The target is an acylphosphatase from Streptomyces, with the sequence: MPIQRHVHVRGLVQGVYYRDTCRQLAEESGVTGWVRNLHNGDVEAVFEGASSKVARLVRWAAAGPGAAEVTGCTVAPEEPEGHGDFRILPDARPAQPPA

The starting design is a minibinder of 91 residues: MALTFEEIAEELLKDHKMDISMRKTAKAIIISKLVKGKIIEVSEKYPVDSEILAQAAIGQIEKNTGMKIEEADPERYKRILEGLKEAIEKQ

The two are predicted to dock like this:
Amino acid sequence: MPIQRHVHVRGLVQGVYYRDTCRQLAEESGVTGWVRNLHNGDVEAVFEGASSKVARLVRWAAAGPGAAEVTGCTVAPEEPEGHGDFRILPDARPAQPPA
Amino acid sequence: MALTFEEIAEELLKDHKMDISMRKTAKAIIISKLVKGKIIEVSEKYPVDSEILAQAAIGQIEKNTGMKIEEADPERYKRILEGLKEAIEKQ
Repeated sequence: MPIQRHVHVRGLVQGVYYRDTCRQLAEESGVTGWVRNLHNGDVEAVFEGASSKVARLVRWAAAGPGAAEVTGCTVAPEEPEGHGDFRILPDARPAQPPA
Repeated sequence: MALTFEEIAEELLKDHKMDISMRKTAKAIIISKLVKGKIIEVSEKYPVDSEILAQAAIGQIEKNTGMKIEEADPERYKRILEGLKEAIEKQ
């Protein structure tokens, strides 16, 4: 049964090929969803797929590619949405604006 | 019985060939990443997703130490993974 996880990654995670590497790994493992930069410097992603594959992608996401430095990673469960592919989305504002 | 983060760090380094000084440094790095950083955050809003968060912790540890834990010893990896899940659930 597919699961879906919403991931928010903080640190030195933009400008380090995070999104491209994430998409490549997701496609290789059959995980669907998306990844995008946030205007506050963070990265946000949604991973949908087999639980073992999603867990492994989250494992990678917490590390990031070689040049990245992840200082925080939050993961929230979501209902699967039926994503058909894995996409890089346009940059966005965080779900809740800063105070 | 749940492992402490220090015990998990020791388990992760168990068969790595390091001199004593290098091992102490690596252990300190692992403990710092697990305990003092907010790499693994548990949300009050959602049920604890200990499996996913434990995998995230493994990713951070492997990134910072260069270790390939699961490839080297799959059974030890499973015990470490369970220890991480239990430690996360106690936060």

The site comprises a target helix running through A55 to A63, the loop after it, and a strand from V70 to P77, with R5 nearby. The binder lays its second helix against the target helix and its third strand beside the target strand. All structures and binding effects here are computed, not measured, and may be mistaken. Each design is made from, and compared with, the best so far, called the reference.

The first design changes E to H at position 41 and I to P at position 58. Binder E41 forms a salt bridge with target R10 and rests on T74, while I58 lies against target R59. The pair is predicted to weaken binding. No reliable bound arrangement emerges; the lost charge pair and a proline inside a helix are both plausible causes.

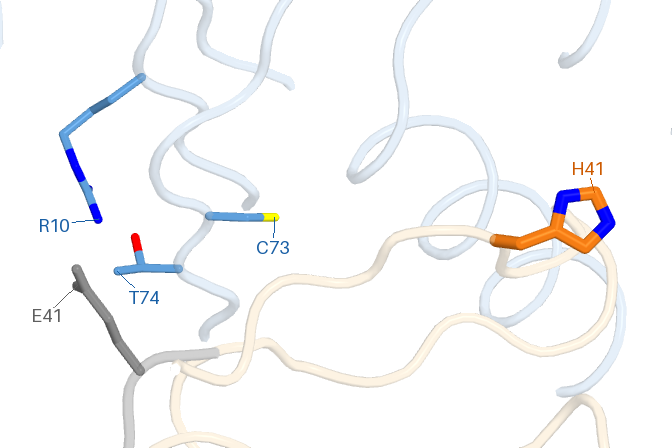
E to H at position 41, overlaid on the earlier pose, with the old side chain gray, the new one orange, and target R10, C73 and T74 blue. Here and below, any dashes link polar atoms that lie close in one sampled model; the text goes by what most predictions agree on, which may be fewer bonds.

Next come I to T at position 40 and E to Q at position 70. Binder I40 only grazes target C73, whereas E70 bridges target R56 and R59. Binding is predicted to weaken, and the binder's placement becomes uncertain. Glutamine keeps glutamate's shape without its charge, which may matter beside two arginines.

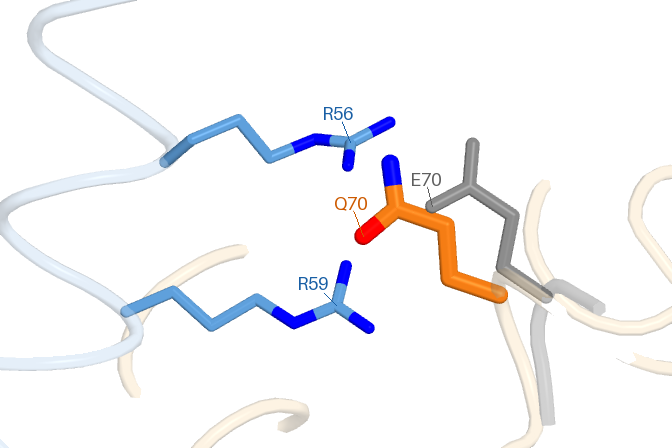
E to Q at position 70, overlaid on the earlier pose beside target R56 and R59.

Another design changes E to L at position 41, D to S at position 49 and E to P at position 62. These acids pair with target R10, R5 and R59, respectively. Replacing them is predicted to weaken binding. The complex is too poorly defined to assign blame, though lost charge complementarity and a disturbed helix could each contribute.

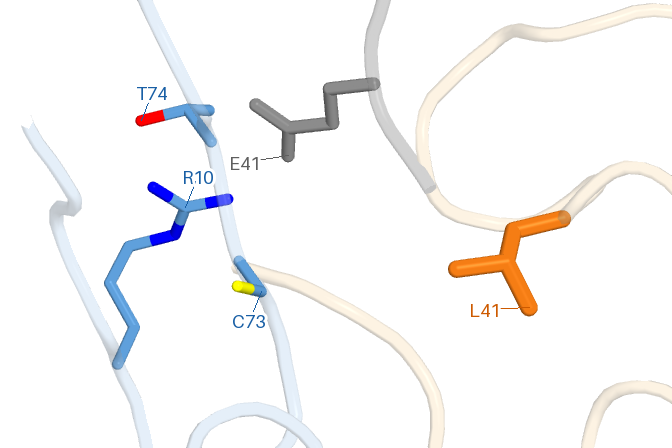
E to L at position 41, overlaid on the earlier pose near target R10, C73 and T74.

The substitutions A to L at position 56, G to N at position 59 and Y to F at position 77 come together. Binder A56 brushes target V58, R59 and A62, binder G59 brushes target R59 and A63, and binder Y77 hydrogen-bonds to that same arginine. The prediction is weaker binding, with no dependable pose. Larger side chains may crowd the meeting helices, and phenylalanine lacks tyrosine's hydrogen-bonding hydroxyl.

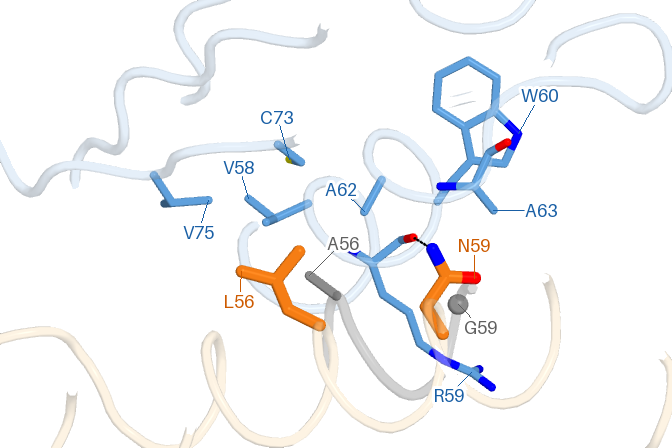
G to N at position 59 and A to L at position 56, with target residues including V58, R59, A62 and A63.

I to P at position 40 is then paired with I to V at position 52. Binder I40 lightly meets target C73, and I52 sits on the nonpolar patch of target V54, A55, V58 and V75. Together they are predicted to weaken binding, leaving the new contacts unresolved. Proline removes a backbone hydrogen-bond donor and may distort the strand, so the valine cannot be judged separately.

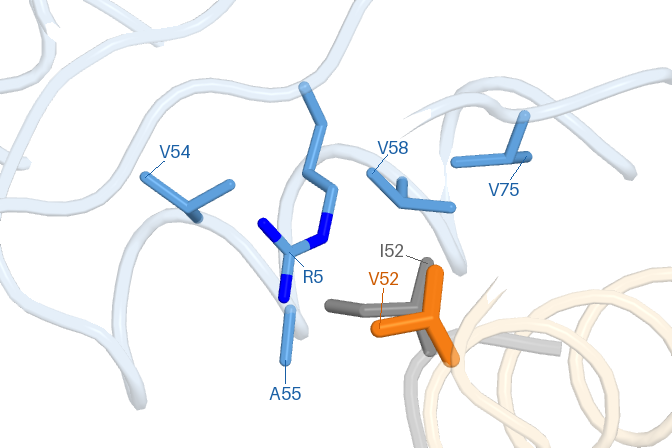
I to V at position 52, with target R5, V54, A55, V58 and V75.

The following design carries E to Q at position 41 and I to Y at position 52, replacing the partner of target R10 and the residue on the nonpolar patch. Predicted binding weakens, and no clear docking is found. The neutral amide cannot form a salt bridge, and tyrosine's hydroxyl may sit poorly among hydrocarbon side chains.

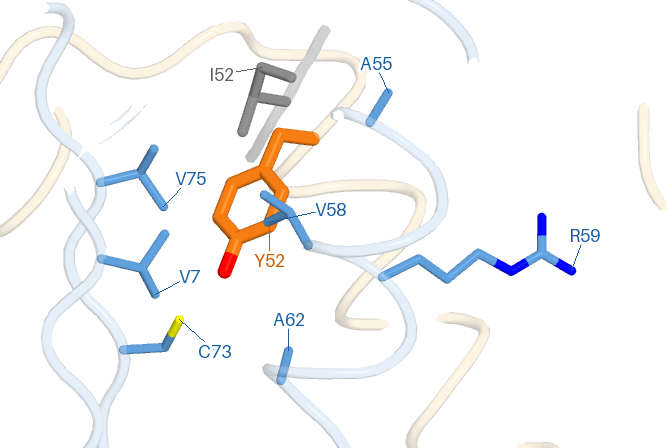
I to Y at position 52, overlaid on the earlier pose near target residues including A55, V58 and V75.

M to H at position 1 accompanies Y to T at position 46. Binder M1 has no persistent target contact, while Y46, in a loop, lies on target A76 and P77. This design is predicted to strengthen binding and becomes the reference. H1 stays out of contact, and T46 touches only target P77. A smaller residue may suit the loop, but the contacts do not explain the gain.

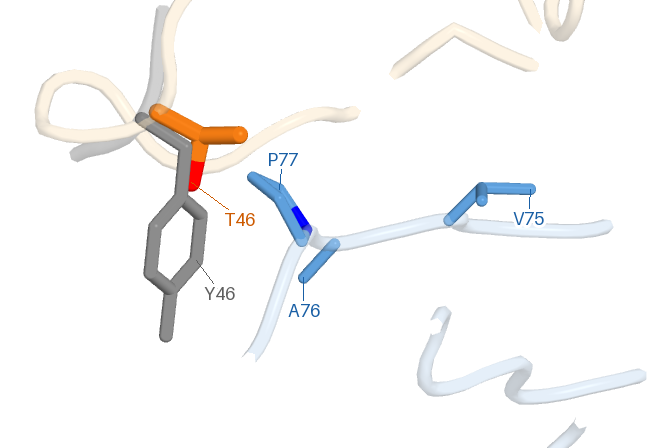
Y to T at position 46, with target V75, A76 and P77.

On this background come I to R at position 40 and Q to A at position 60. Binder I40 skims target C73; Q60 rests on target A62 and hydrogen-bonds to the backbones of A62 and V70. A large weakening of binding is predicted, without a trustworthy pose. Alanine cannot supply those side-chain hydrogen bonds, although the added arginine could also be responsible.

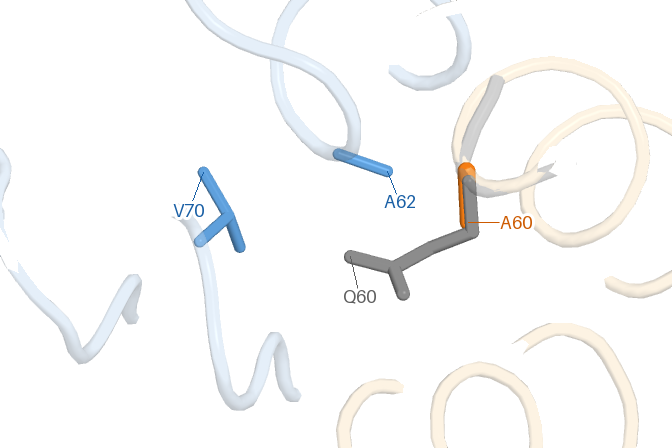
Q to A at position 60, overlaid on the earlier pose beside target A62 and V70.

The next design changes I to F at position 52, on the nonpolar patch, and I to V at position 58, against target R59. Predicted binding is essentially unchanged, and the reference stays. F52 reaches target I3 and R5 but leaves V75, and the new valine still meets R59. Binder T46 and D49 gain packing on target A76 and R5, while binder Q55 loses its contacts with R59 and E62 its salt bridge. The gains and losses appear to cancel.

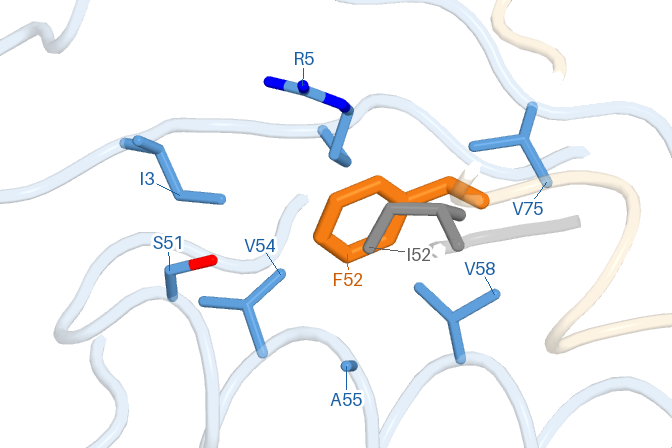
I to F at position 52, with target residues including I3, R5, V54, A55 and V58.

I to Q at position 39 is combined with T to F at position 46. In the reference, these residues lie against target C73 and P77, respectively. The combination is predicted to weaken binding greatly, and the binder cannot be placed with confidence. Since the starting design accommodates an aromatic ring at position 46, suspicion falls more on the polar replacement of I39, though neither is tested alone.

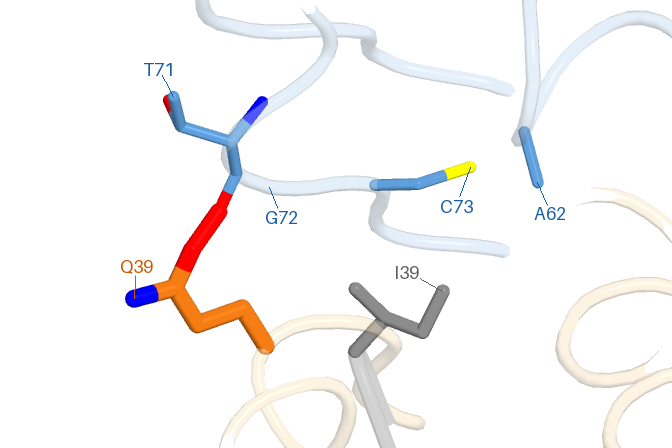
I to Q at position 39, with target A62, T71, G72 and C73.

Two neighbours change next: Q to M at position 55 and A to S at position 56. Binder Q55 leans on target A55 and R59 and hydrogen-bonds to the arginine; A56 just reaches the target helix. Binding is predicted to weaken sharply, with no settled pose. Methionine gives up the amide, and serine may put a hydroxyl where it has no partner.

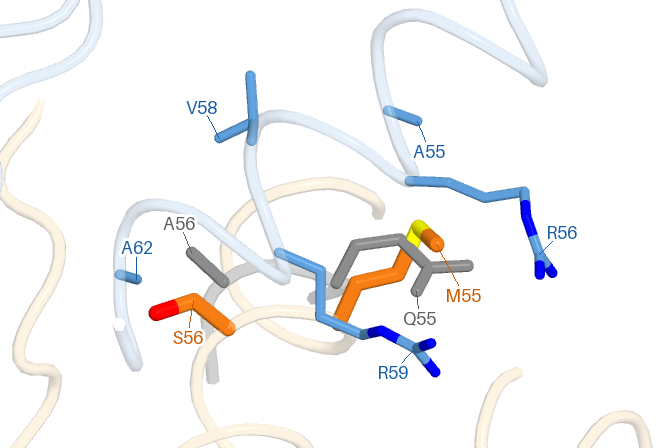
Q to M at position 55 and A to S at position 56, with target A55, R56, V58, R59 and A62.

Another design combines A to R at position 9, D to N at position 15 and I to V at position 52. The first two, in the binder's first helix, make no lasting target contact; I52 covers target V54, A55, V58 and V75. The set is predicted to strengthen binding greatly and becomes the reference.

V52 touches only target A55 and V58, and the pose shifts. Binder K38 gains a salt bridge with target E69, while binder I40 packs against target T71 and E41 bonds to it backbone to backbone. The smaller valine may let the strands pair more favourably. Binder R9 and N15 remain out of contact, but they alter the charge and could act indirectly.

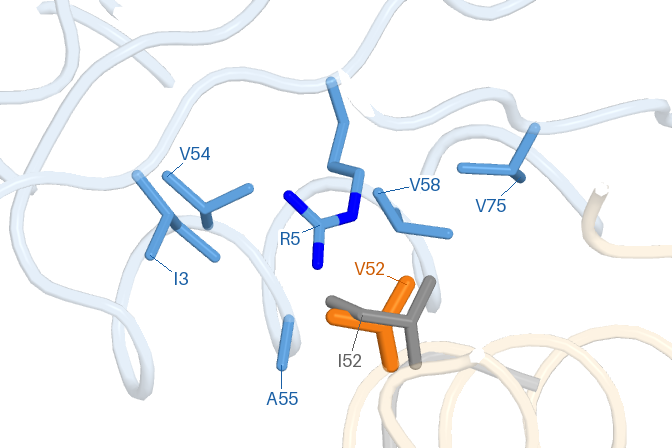
I to V at position 52, with target I3, R5, V54, A55, V58 and V75.

D to E at position 49 and E to Q at position 62 then alter the salt-bridge partners of target R5 and R59. The substitutions are predicted to weaken binding. E49 keeps its bridge, but Q62 scarcely reaches R59. Binder V48 replaces P47 against target P77, binder E51 meets target A55, and binder Y77 loses a hydrogen bond to target R56. The missing charge at position 62 seems the likelier cause.

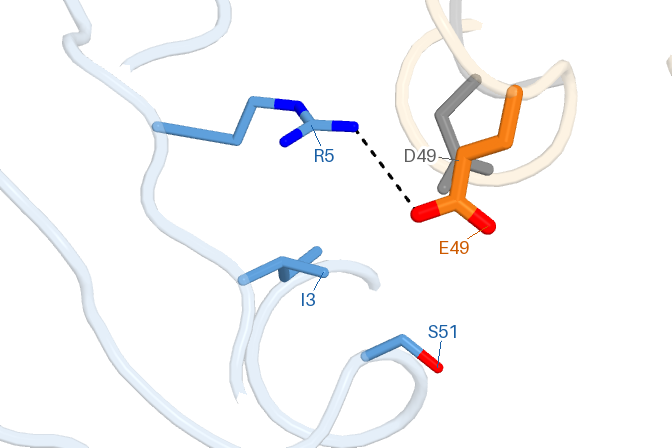
D to E at position 49, with target I3, R5 and S51.

T to K at position 46 comes with K to Y at position 63. Binder T46 now hardly meets target P77, whereas K63 rests on target A63 and hydrogen-bonds to the backbones of A63, P65, G66 and A68. Much weaker binding is predicted. K46 remains marginal, and Y63 keeps the packing but none of those bonds; among other adjustments, binder Y77 again loses its bond to target R56. A tyrosine probably cannot replace an ammonium group that serves several carbonyls.

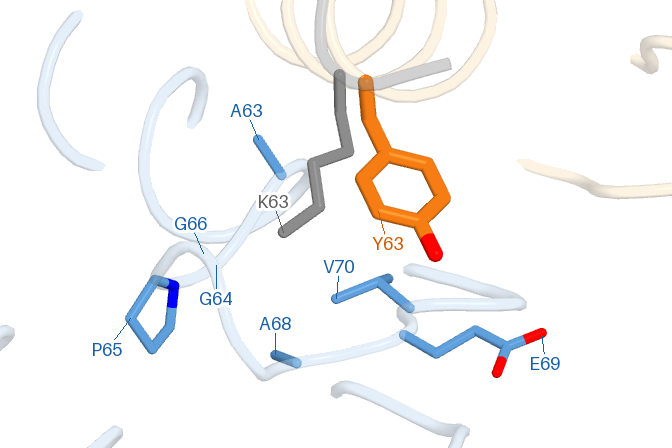
K to Y at position 63, with target A63, G64, P65, G66, A68, E69 and V70.

The next substitutions are A to K at position 26, in a binder loop, and R to Y at position 76, in its third helix. Neither original residue steadily touches the target. The pair is predicted to strengthen binding, and both enter the reference. The new residues make no steady contact either, so the interface offers no direct explanation.

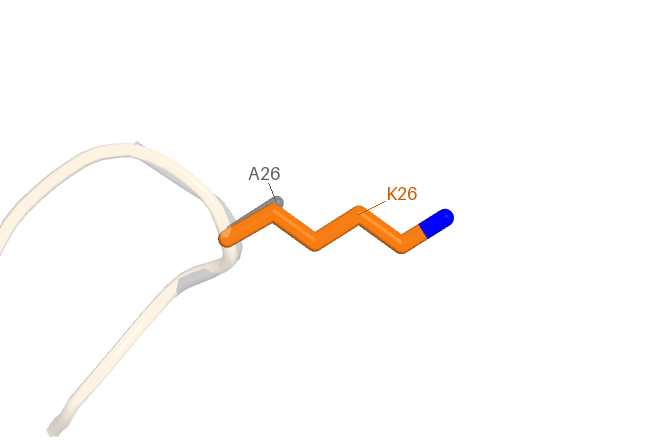
A to K at position 26, with no target residue close enough to be drawn.

K to H at position 38 is paired with K to E at position 63. In this reference, binder K38 only brushes target E69, while K63 lies on target A63 and bonds to the backbones of A63, G64, P65 and A68. Binding is predicted to weaken. H38 is out of contact, and E63 retains only the packing, presumably because a carboxylate cannot donate hydrogen bonds to carbonyls. Binder E41 and E62 also lose their bonds to target T71 and R59, and binder Q60 trades packing on target A62 for a bond to V70.

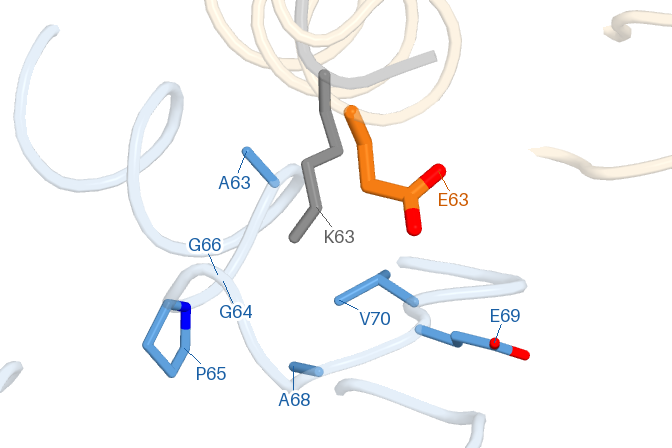
K to E at position 63, with target residues including A63, G64, P65 and A68.

The best design carries H1, R9, N15, K26, T46, V52 and Y76, and is predicted to bind far more strongly than the start: HALTFEEIREELLKNHKMDISMRKTKKAIIISKLVKGKIIEVSEKTPVDSEVLAQAAIGQIEKNTGMKIEEADPEYYKRILEGLKEAIEKQ

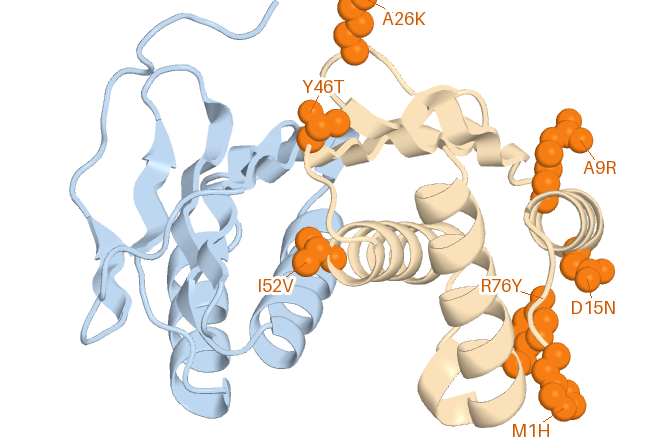
The final complex, with the target pale blue, the binder pale orange and side chains that differ from the start as orange spheres.

The predictions favour a binder whose strand pairs, through the backbones of E41, S43 and K45, with target T71, C73 and V75. They favour acids facing the target's arginines: E44 and D49 at R5, E62 at R59, and E70 at R56 and R59, supported by hydrogen bonds from binder Q55 and Y77. On the binder helix, the preferred pattern is a compact nonpolar residue at 52, an aliphatic one at 58, small residues at 56 and 59, glutamine at 60, and lysine at 63 to engage the target loop's backbone. Because substitutions come in groups, these preferences are inferences. The predictions disfavour proline in the contacting strand or helix, neutralising the bridging acids, and exchanging K63 for an aromatic or acidic residue.